# Minibinder variants against a Bathyarchaeota DUF2258 protein

The binder covers a mixed surface on its target, a DUF2258 domain-containing protein from unclassified Candidatus Bathyarchaeota: an exposed strand edge, the adjoining sheet face and a neighboring helix. The binder has 65 residues, arranged in two strands and two helices, and its first strand pairs with the target's edge.

Target sequence: MEVLFGGGYTPTEKVELRTGVIPAALYANKLRKVALAIFRDKVPRDIVLRDVAKLNQMLYRRLVEELKLSKGDFIRITVKAAYDEDKGEIVFDEPNIERLVFESDVKKMYESRVKELEEKLRKLEEERDSYRRELETLKERVREARRKIEEILNFQLSS

Starting binder: DLDNAPVYVLLDDGTIKIETPKELYELNLLWLELEEEAGIEVTEEDRQDVEDFHADLLEKLAEQQ

Predicted starting complex, target first:
């Protein structure tokens, strides 16, 4: 598990912060603990606390406002981070947020998708049938034209 | 046997992974062990949180049946 033991590399090397699967309410405390451990002896504690607080503030907006999770929902967060010594700050990549869903939620998501695909299929079948009817109309016109040509030729030869 | 029942993990890209409560619990325990080996303080509260998560997950799965 590199996240806990891999934090001994150079200051520009990215490390991965992970929460494991936890209740959403605990994400901030867990990320703070993990970051303090990983950056121990590499980044001043006050910088770690400051920059993790910024990360946690952004994550709060994403979890509450975008994903609309409740405190009891289960999540797993992974985020890559690196210390930028020149700027004196920790830089975080885009966090990966996974959430646990239950079978009933999965069934609803797939039922909605199936209904959408069924509608698309019906529309395509209608379009296909329309083109099929146009093709049959054109075939009949060709047959009729051929018949008329044959009638003209036969009349001219017999007269 | 709820501990082996499917749990669905929704990823950021919309795909779904299937895991089990047993796997998630074992991973959380492994994570605590790795933290201890790295010198991170693991408190009784941290250990209780892992147990509480597992129990809470099993309870929620039972409600789905």

Structures and binding changes alike are computed, not measured, and reflect a prediction model's view of each interface. Each variant is built on the running best and compared with it. Residues belong to the binder unless identified as the target's.

## 1. D46G

In helix 2, D46 forms a salt bridge with target K33. What happens when glycine removes the side chain?

Result: The mutation is computed to be neutral, so the start remains the running best. G46 has no lasting target contact, which suggests that the bridge contributes little.

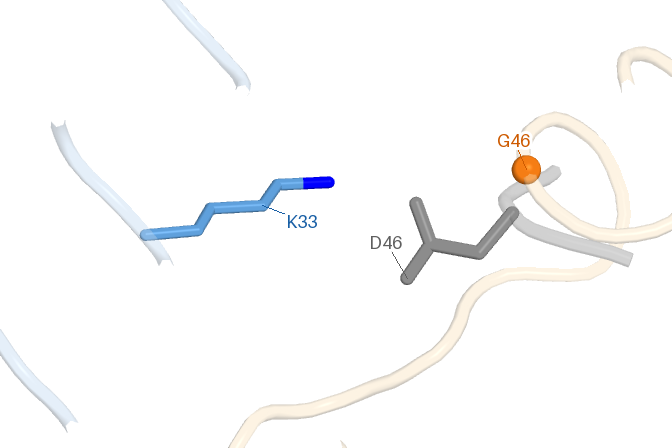
D46G beside target K33, with the old side chain in gray, the new one in orange and target residues in blue. Only one of the repeated predictions is pictured each time, with dashes for its possible hydrogen bonds; the text follows the consensus of the predictions, so the two can differ.

## 2. E37L

E37, in helix 1, makes no consistent contact with the target. Does leucine change anything?

Result: No real change in binding is expected. L37 also finds no partner, so its hydrophobic surface probably goes unused.

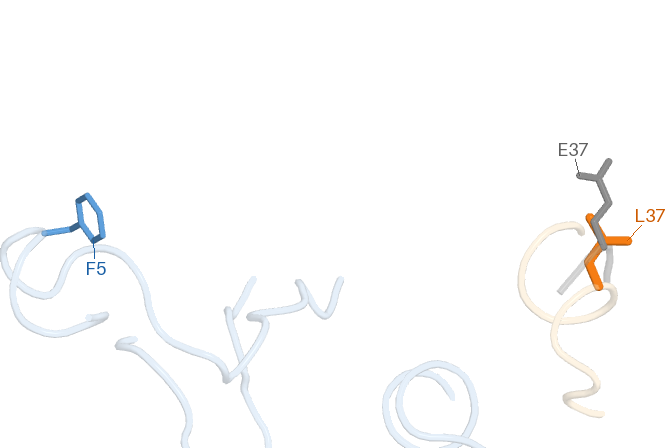
E37L, shown with target F5.

## 3. L34F

L34, also in helix 1, has no regular partner on the target. How does the larger phenylalanine fare?

Result: The computed effect is negligible. Despite its longer reach, the ring settles against no target residue.

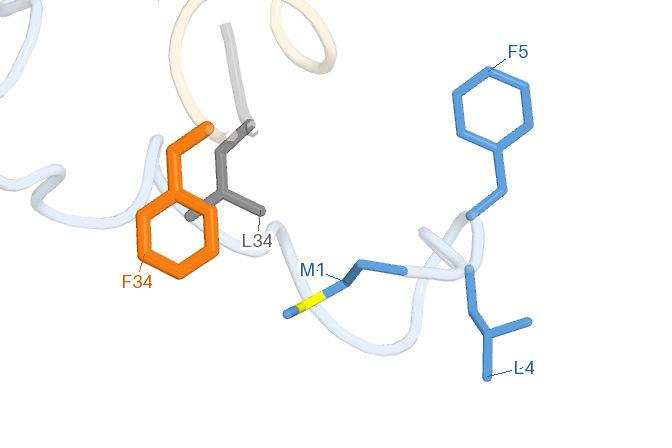
L34F with target M1, L4 and F5.

## 4. L11N+D12E

L11 ends strand 1 against target E98. In the following loop, D12 touches target N96 and I97 and hydrogen-bonds to the latter's backbone. What do asparagine at 11 and glutamate at 12 do together?

Result: The pair is expected to help and becomes the running best. N11 hydrogen-bonds to target N96. E12 forms a salt bridge with target R62, lies against target L67 and I97, and pairs backbone to backbone with target I97. Elsewhere, K17 gains a bridge to target E98. Glutamate's extra length plausibly brings the arginine within reach, but neither mutation is tested alone.

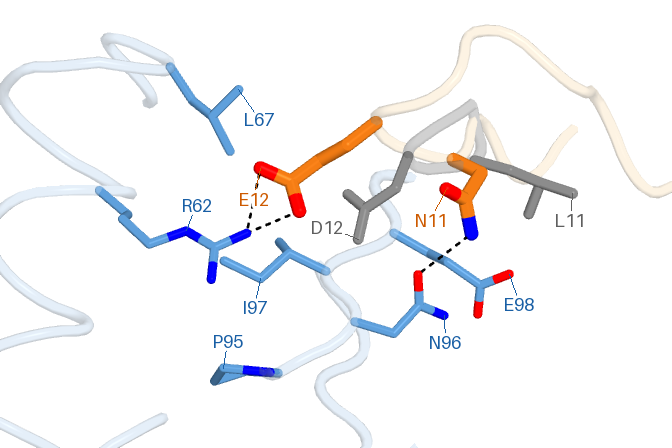
L11N+D12E among target R62, L67, P95, N96, I97 and E98.

## 5. L61S

L61, late in helix 2, rests against target F102. What follows from a small, polar serine here?

Result: Serine is computed to be unfavorable, and leucine stays. S61 only grazes target F102, and F53 loses contact with target P23. Reduced hydrophobic cover for the target's ring is the likely cost.

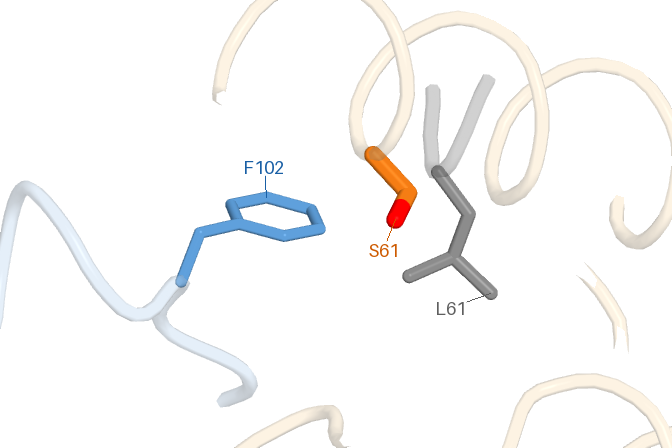
L61S next to target F102.

## 6. L27E

L27 sits in helix 1 with no persistent target contact. What is the effect of a negatively charged glutamate?

Result: This mutation is expected to help greatly and joins the running best. E27 forms salt bridges with target R18 and R76 and fits against target G20. The gain probably comes from placing a carboxylate between positive side chains that leucine cannot complement.

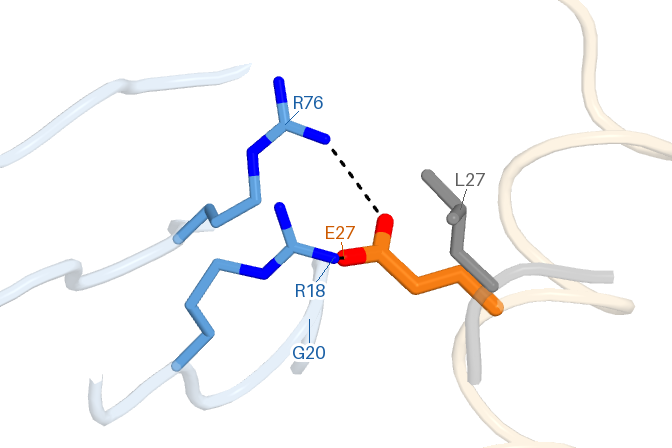
L27E with target R18, G20 and R76.

## 7. E19Y+E27I

E19, in strand 2, pairs with target R76, while E27 engages target R18, G20 and R76. How do tyrosine at 19 and isoleucine at 27 compare?

Result: The combination is computed to be strongly unfavorable and is dropped. Y19 hydrogen-bonds to target R76, but I27 has no stable partner, and E12 loses its hydrogen bonds to target I97. Removing negative charge beside the arginines is the likely cause, in line with variant 6, though each mutation's share is unknown.

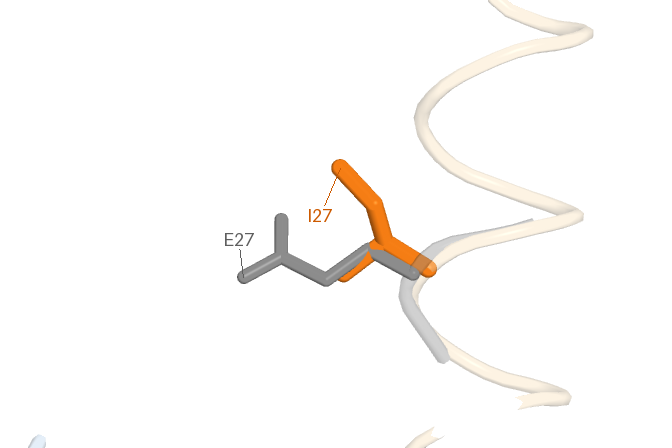
E27I, with the old binder laid onto the new pose and no target residue near enough to draw.

## 8. Y8E

In strand 1, Y8 pairs with the backbone of target V101 and contacts target V101, E103 and V106. What if glutamate replaces it?

Result: Predicted binding holds about level, and the running best is unchanged. E8 gives up the packing but keeps the backbone hydrogen bond, while K60 gains a salt bridge to target D105. Strand pairing may matter more than the ring, or the new bridge may compensate.

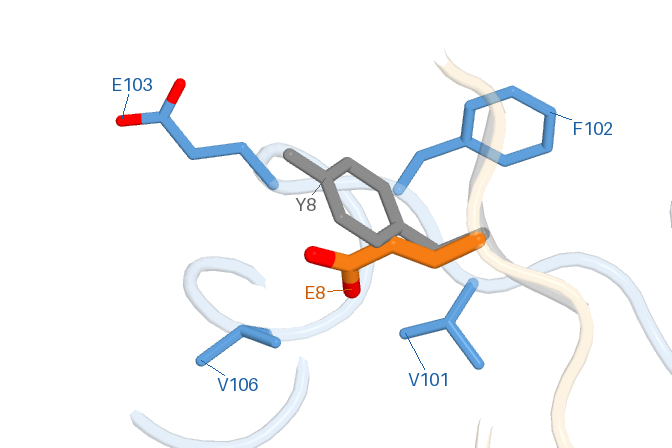
Y8E alongside target V101, F102, E103 and V106.

## 9. D56W

D56, in helix 2, lies against target F74. How does a bulky tryptophan fare there?

Result: Tryptophan is computed to be favorable and is carried forward. W56 contacts target F74 and F102, and F53 trades target P23 for target L100, which L57 lets go. A broad indole ring probably suits this aromatic patch better than a small, charged group.

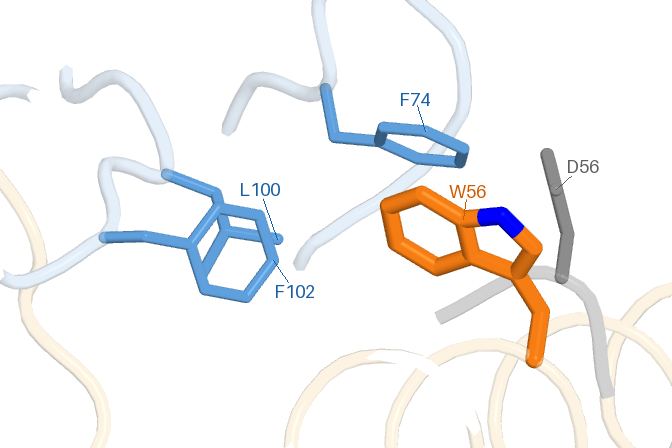
D56W with target F74, L100 and F102.

## 10. V9L

V9, in strand 1, touches target E98. Does leucine's extra carbon matter?

Result: It is expected neither to help nor to hurt, so valine stays. L9 additionally reaches target V21 and L100, while E12 loses its backbone pairing with target I97. These changes may offset each other.

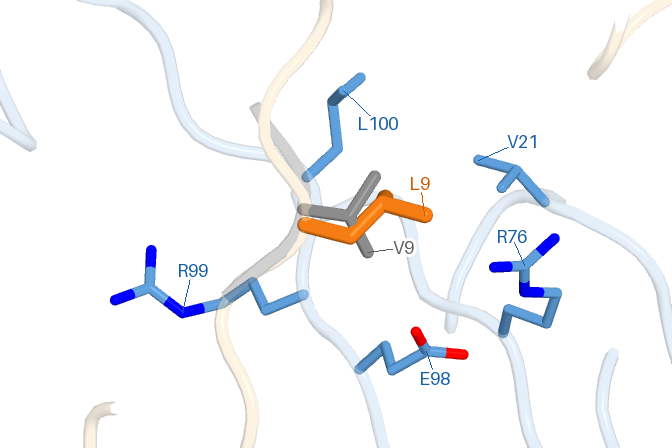
V9L amid target V21, R76, E98, R99 and L100.

## 11. K17I

K17, in strand 2, forms a salt bridge with target E98 but sits near the positive target R76. What does uncharged isoleucine do?

Result: The swap is computed to be neutral and is not kept. I17 only brushes those residues. Losing an attraction along with a repulsion plausibly leaves little net effect.

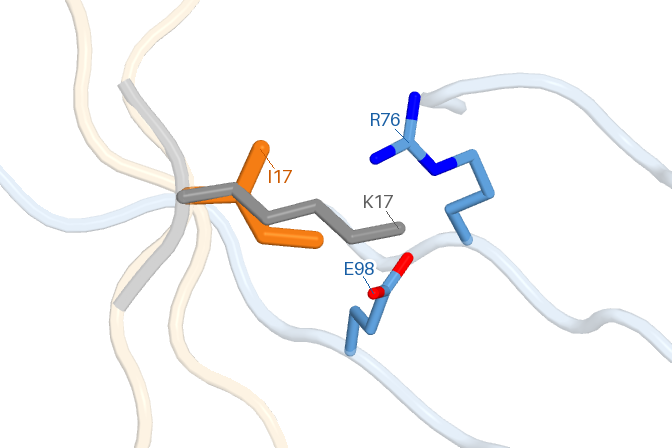
K17I near target R76 and E98.

## 12. E27D

E27 bridges target R18 and R76 and touches target G20. Aspartate has the same charge on a shorter side chain, so how does it compare?

Result: Shortening is expected to hurt, and E27 stays. D27 holds target R18 but loses target R76 and G20, and hydrogen bonds from N11, E12 and E41 also disappear. The position appears to need reach as well as charge.

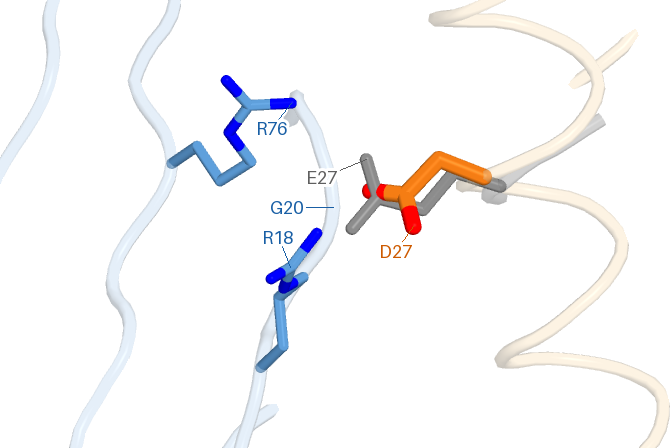
E27D with target R18, G20 and R76.

## 13. D46E

D46 still pairs with target K33. What does lengthening it to glutamate do?

Result: Computed binding is essentially unchanged, and D46 remains. E46 makes the same salt bridge. Together with the glycine variant, this points to a tolerant position.

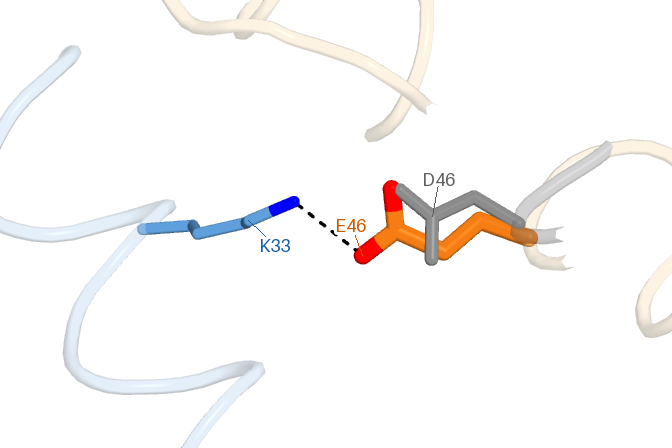
D46E beside target K33.

## 14. Q64E

Q64, at the end of helix 2, only skims target F102. Does glutamate make a difference?

Result: No appreciable difference is expected, so glutamine stays. E64 rests more fully on target F102 but finds no salt bridge, so its charge probably adds little.

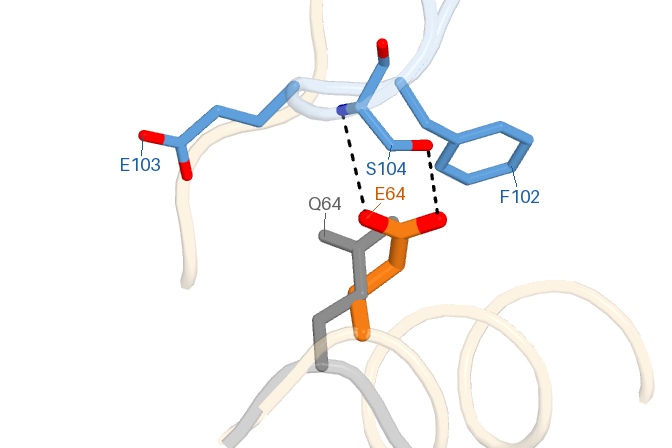
Q64E with target F102, E103 and S104.

## 15. N28L

From helix 1, N28 hydrogen-bonds to the backbone of target V21. What happens with nonpolar leucine?

Result: The exchange is computed to be about even and is not carried forward. L28 loses the hydrogen bond and leans on target G20, while W56 gains contact with target L100. The packing may make up for the bond.

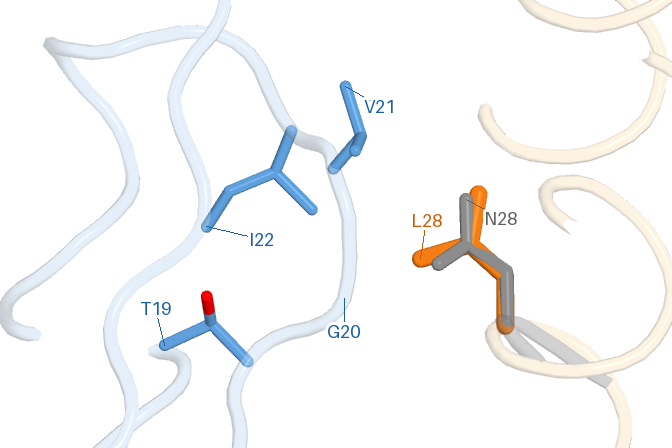
N28L by target T19, G20, V21 and I22.

## 16. E19V+A38S

E19 pairs with target R76. A38, at the end of helix 1, sits against target A37, and its backbone hydrogen-bonds to target R40. What do valine at 19 and serine at 38 bring?

Result: Together they are expected to hurt substantially, and neither is kept. V19 loses the salt bridge, S38 retains only a faint contact with target A37, and N11 and E12 lose hydrogen bonds. Lost charge pairing and a disturbed helix contact could both contribute.

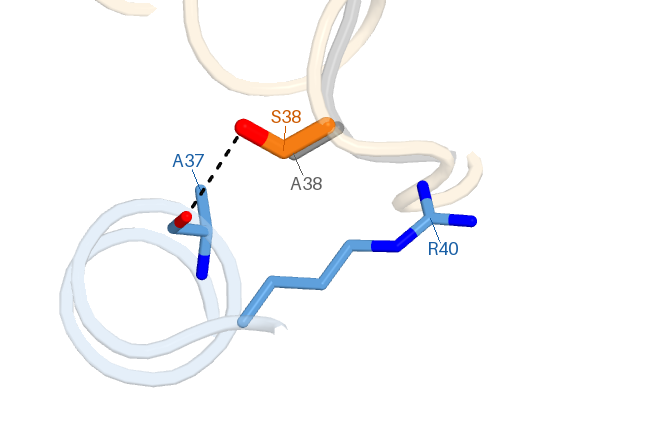
A38S with target A37 and R40.

## 17. E35D+F53L

E35, in helix 1, forms a salt bridge with target K30 and touches target K33. F53, in helix 2, nestles against target V21, F74 and L100. How do the smaller aspartate and leucine fare?

Result: This variant is computed to be highly unfavorable and is set aside. D35 keeps its bridge but leaves target K33, and L53 no longer reaches target L100. L24, E27 and W31 also lose contacts. Looser packing is a plausible cause, but it cannot be assigned to either mutation.

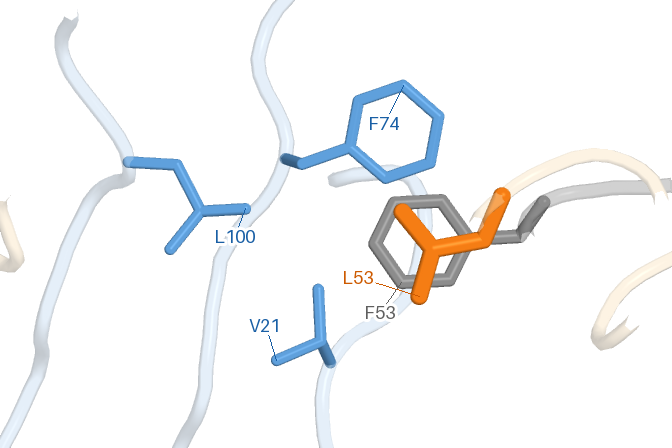
F53L with target V21, F74 and L100.

## 18. I16M+A38T

I16, in strand 2, touches target V106, and A38 meets target A37 and R40. What comes of methionine at 16 with threonine at 38?

Result: The pair is expected to hurt, so the running best stands. M16 adds contact with target V101, and T38 keeps alanine's contacts. E41 loses a backbone hydrogen bond to target K33, but that also happens in neutral variants, so the contacts leave this outcome unexplained.

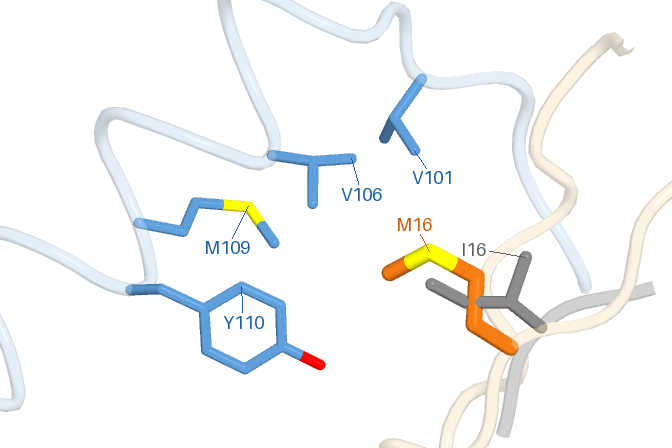
I16M with target V101, V106, M109 and Y110.

## The overall best

Variant 9, carrying L11N+D12E+L27E+D56W, ranks best. Its mutations together are computed to be strongly favorable relative to the start, and its interface is predicted with confidence.

Final binder: DLDNAPVYVLNEDGTIKIETPKELYEENLLWLELEEEAGIEVTEEDRQDVEDFHAWLLEKLAEQQ

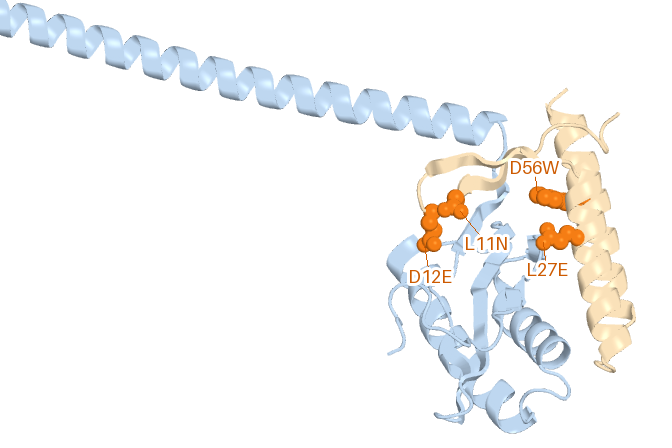
The whole final complex, with the target in pale blue, the binder in pale orange and the side chains that differ from the start as orange spheres.

## What this target wants from a binder

The predictions most clearly favor glutamate at binder position 27, negative and long enough to span target R18 and R76. They also favor large hydrophobic side chains in helix 2 over target F74, L100 and F102. Single mutations support W56 and L61, whereas the evidence for F53 comes from a double mutation.

Along the target's strand edge, the favored design pairs its backbone through positions 8, 10 and 12, with N11 and E12 offering polar partners to target N96 and R62. Keeping E19 and E35 as glutamates, A38 small and I16 unchanged is prudent, although these positions are only mutated in pairs.

The predictions argue against shortening or neutralizing E27 and against placing serine at 61. Extra contacts alone, as with leucine at 9, bring no assured gain, and positions 17, 28, 34, 37, 46 and 64 appear tolerant of the mutations tried.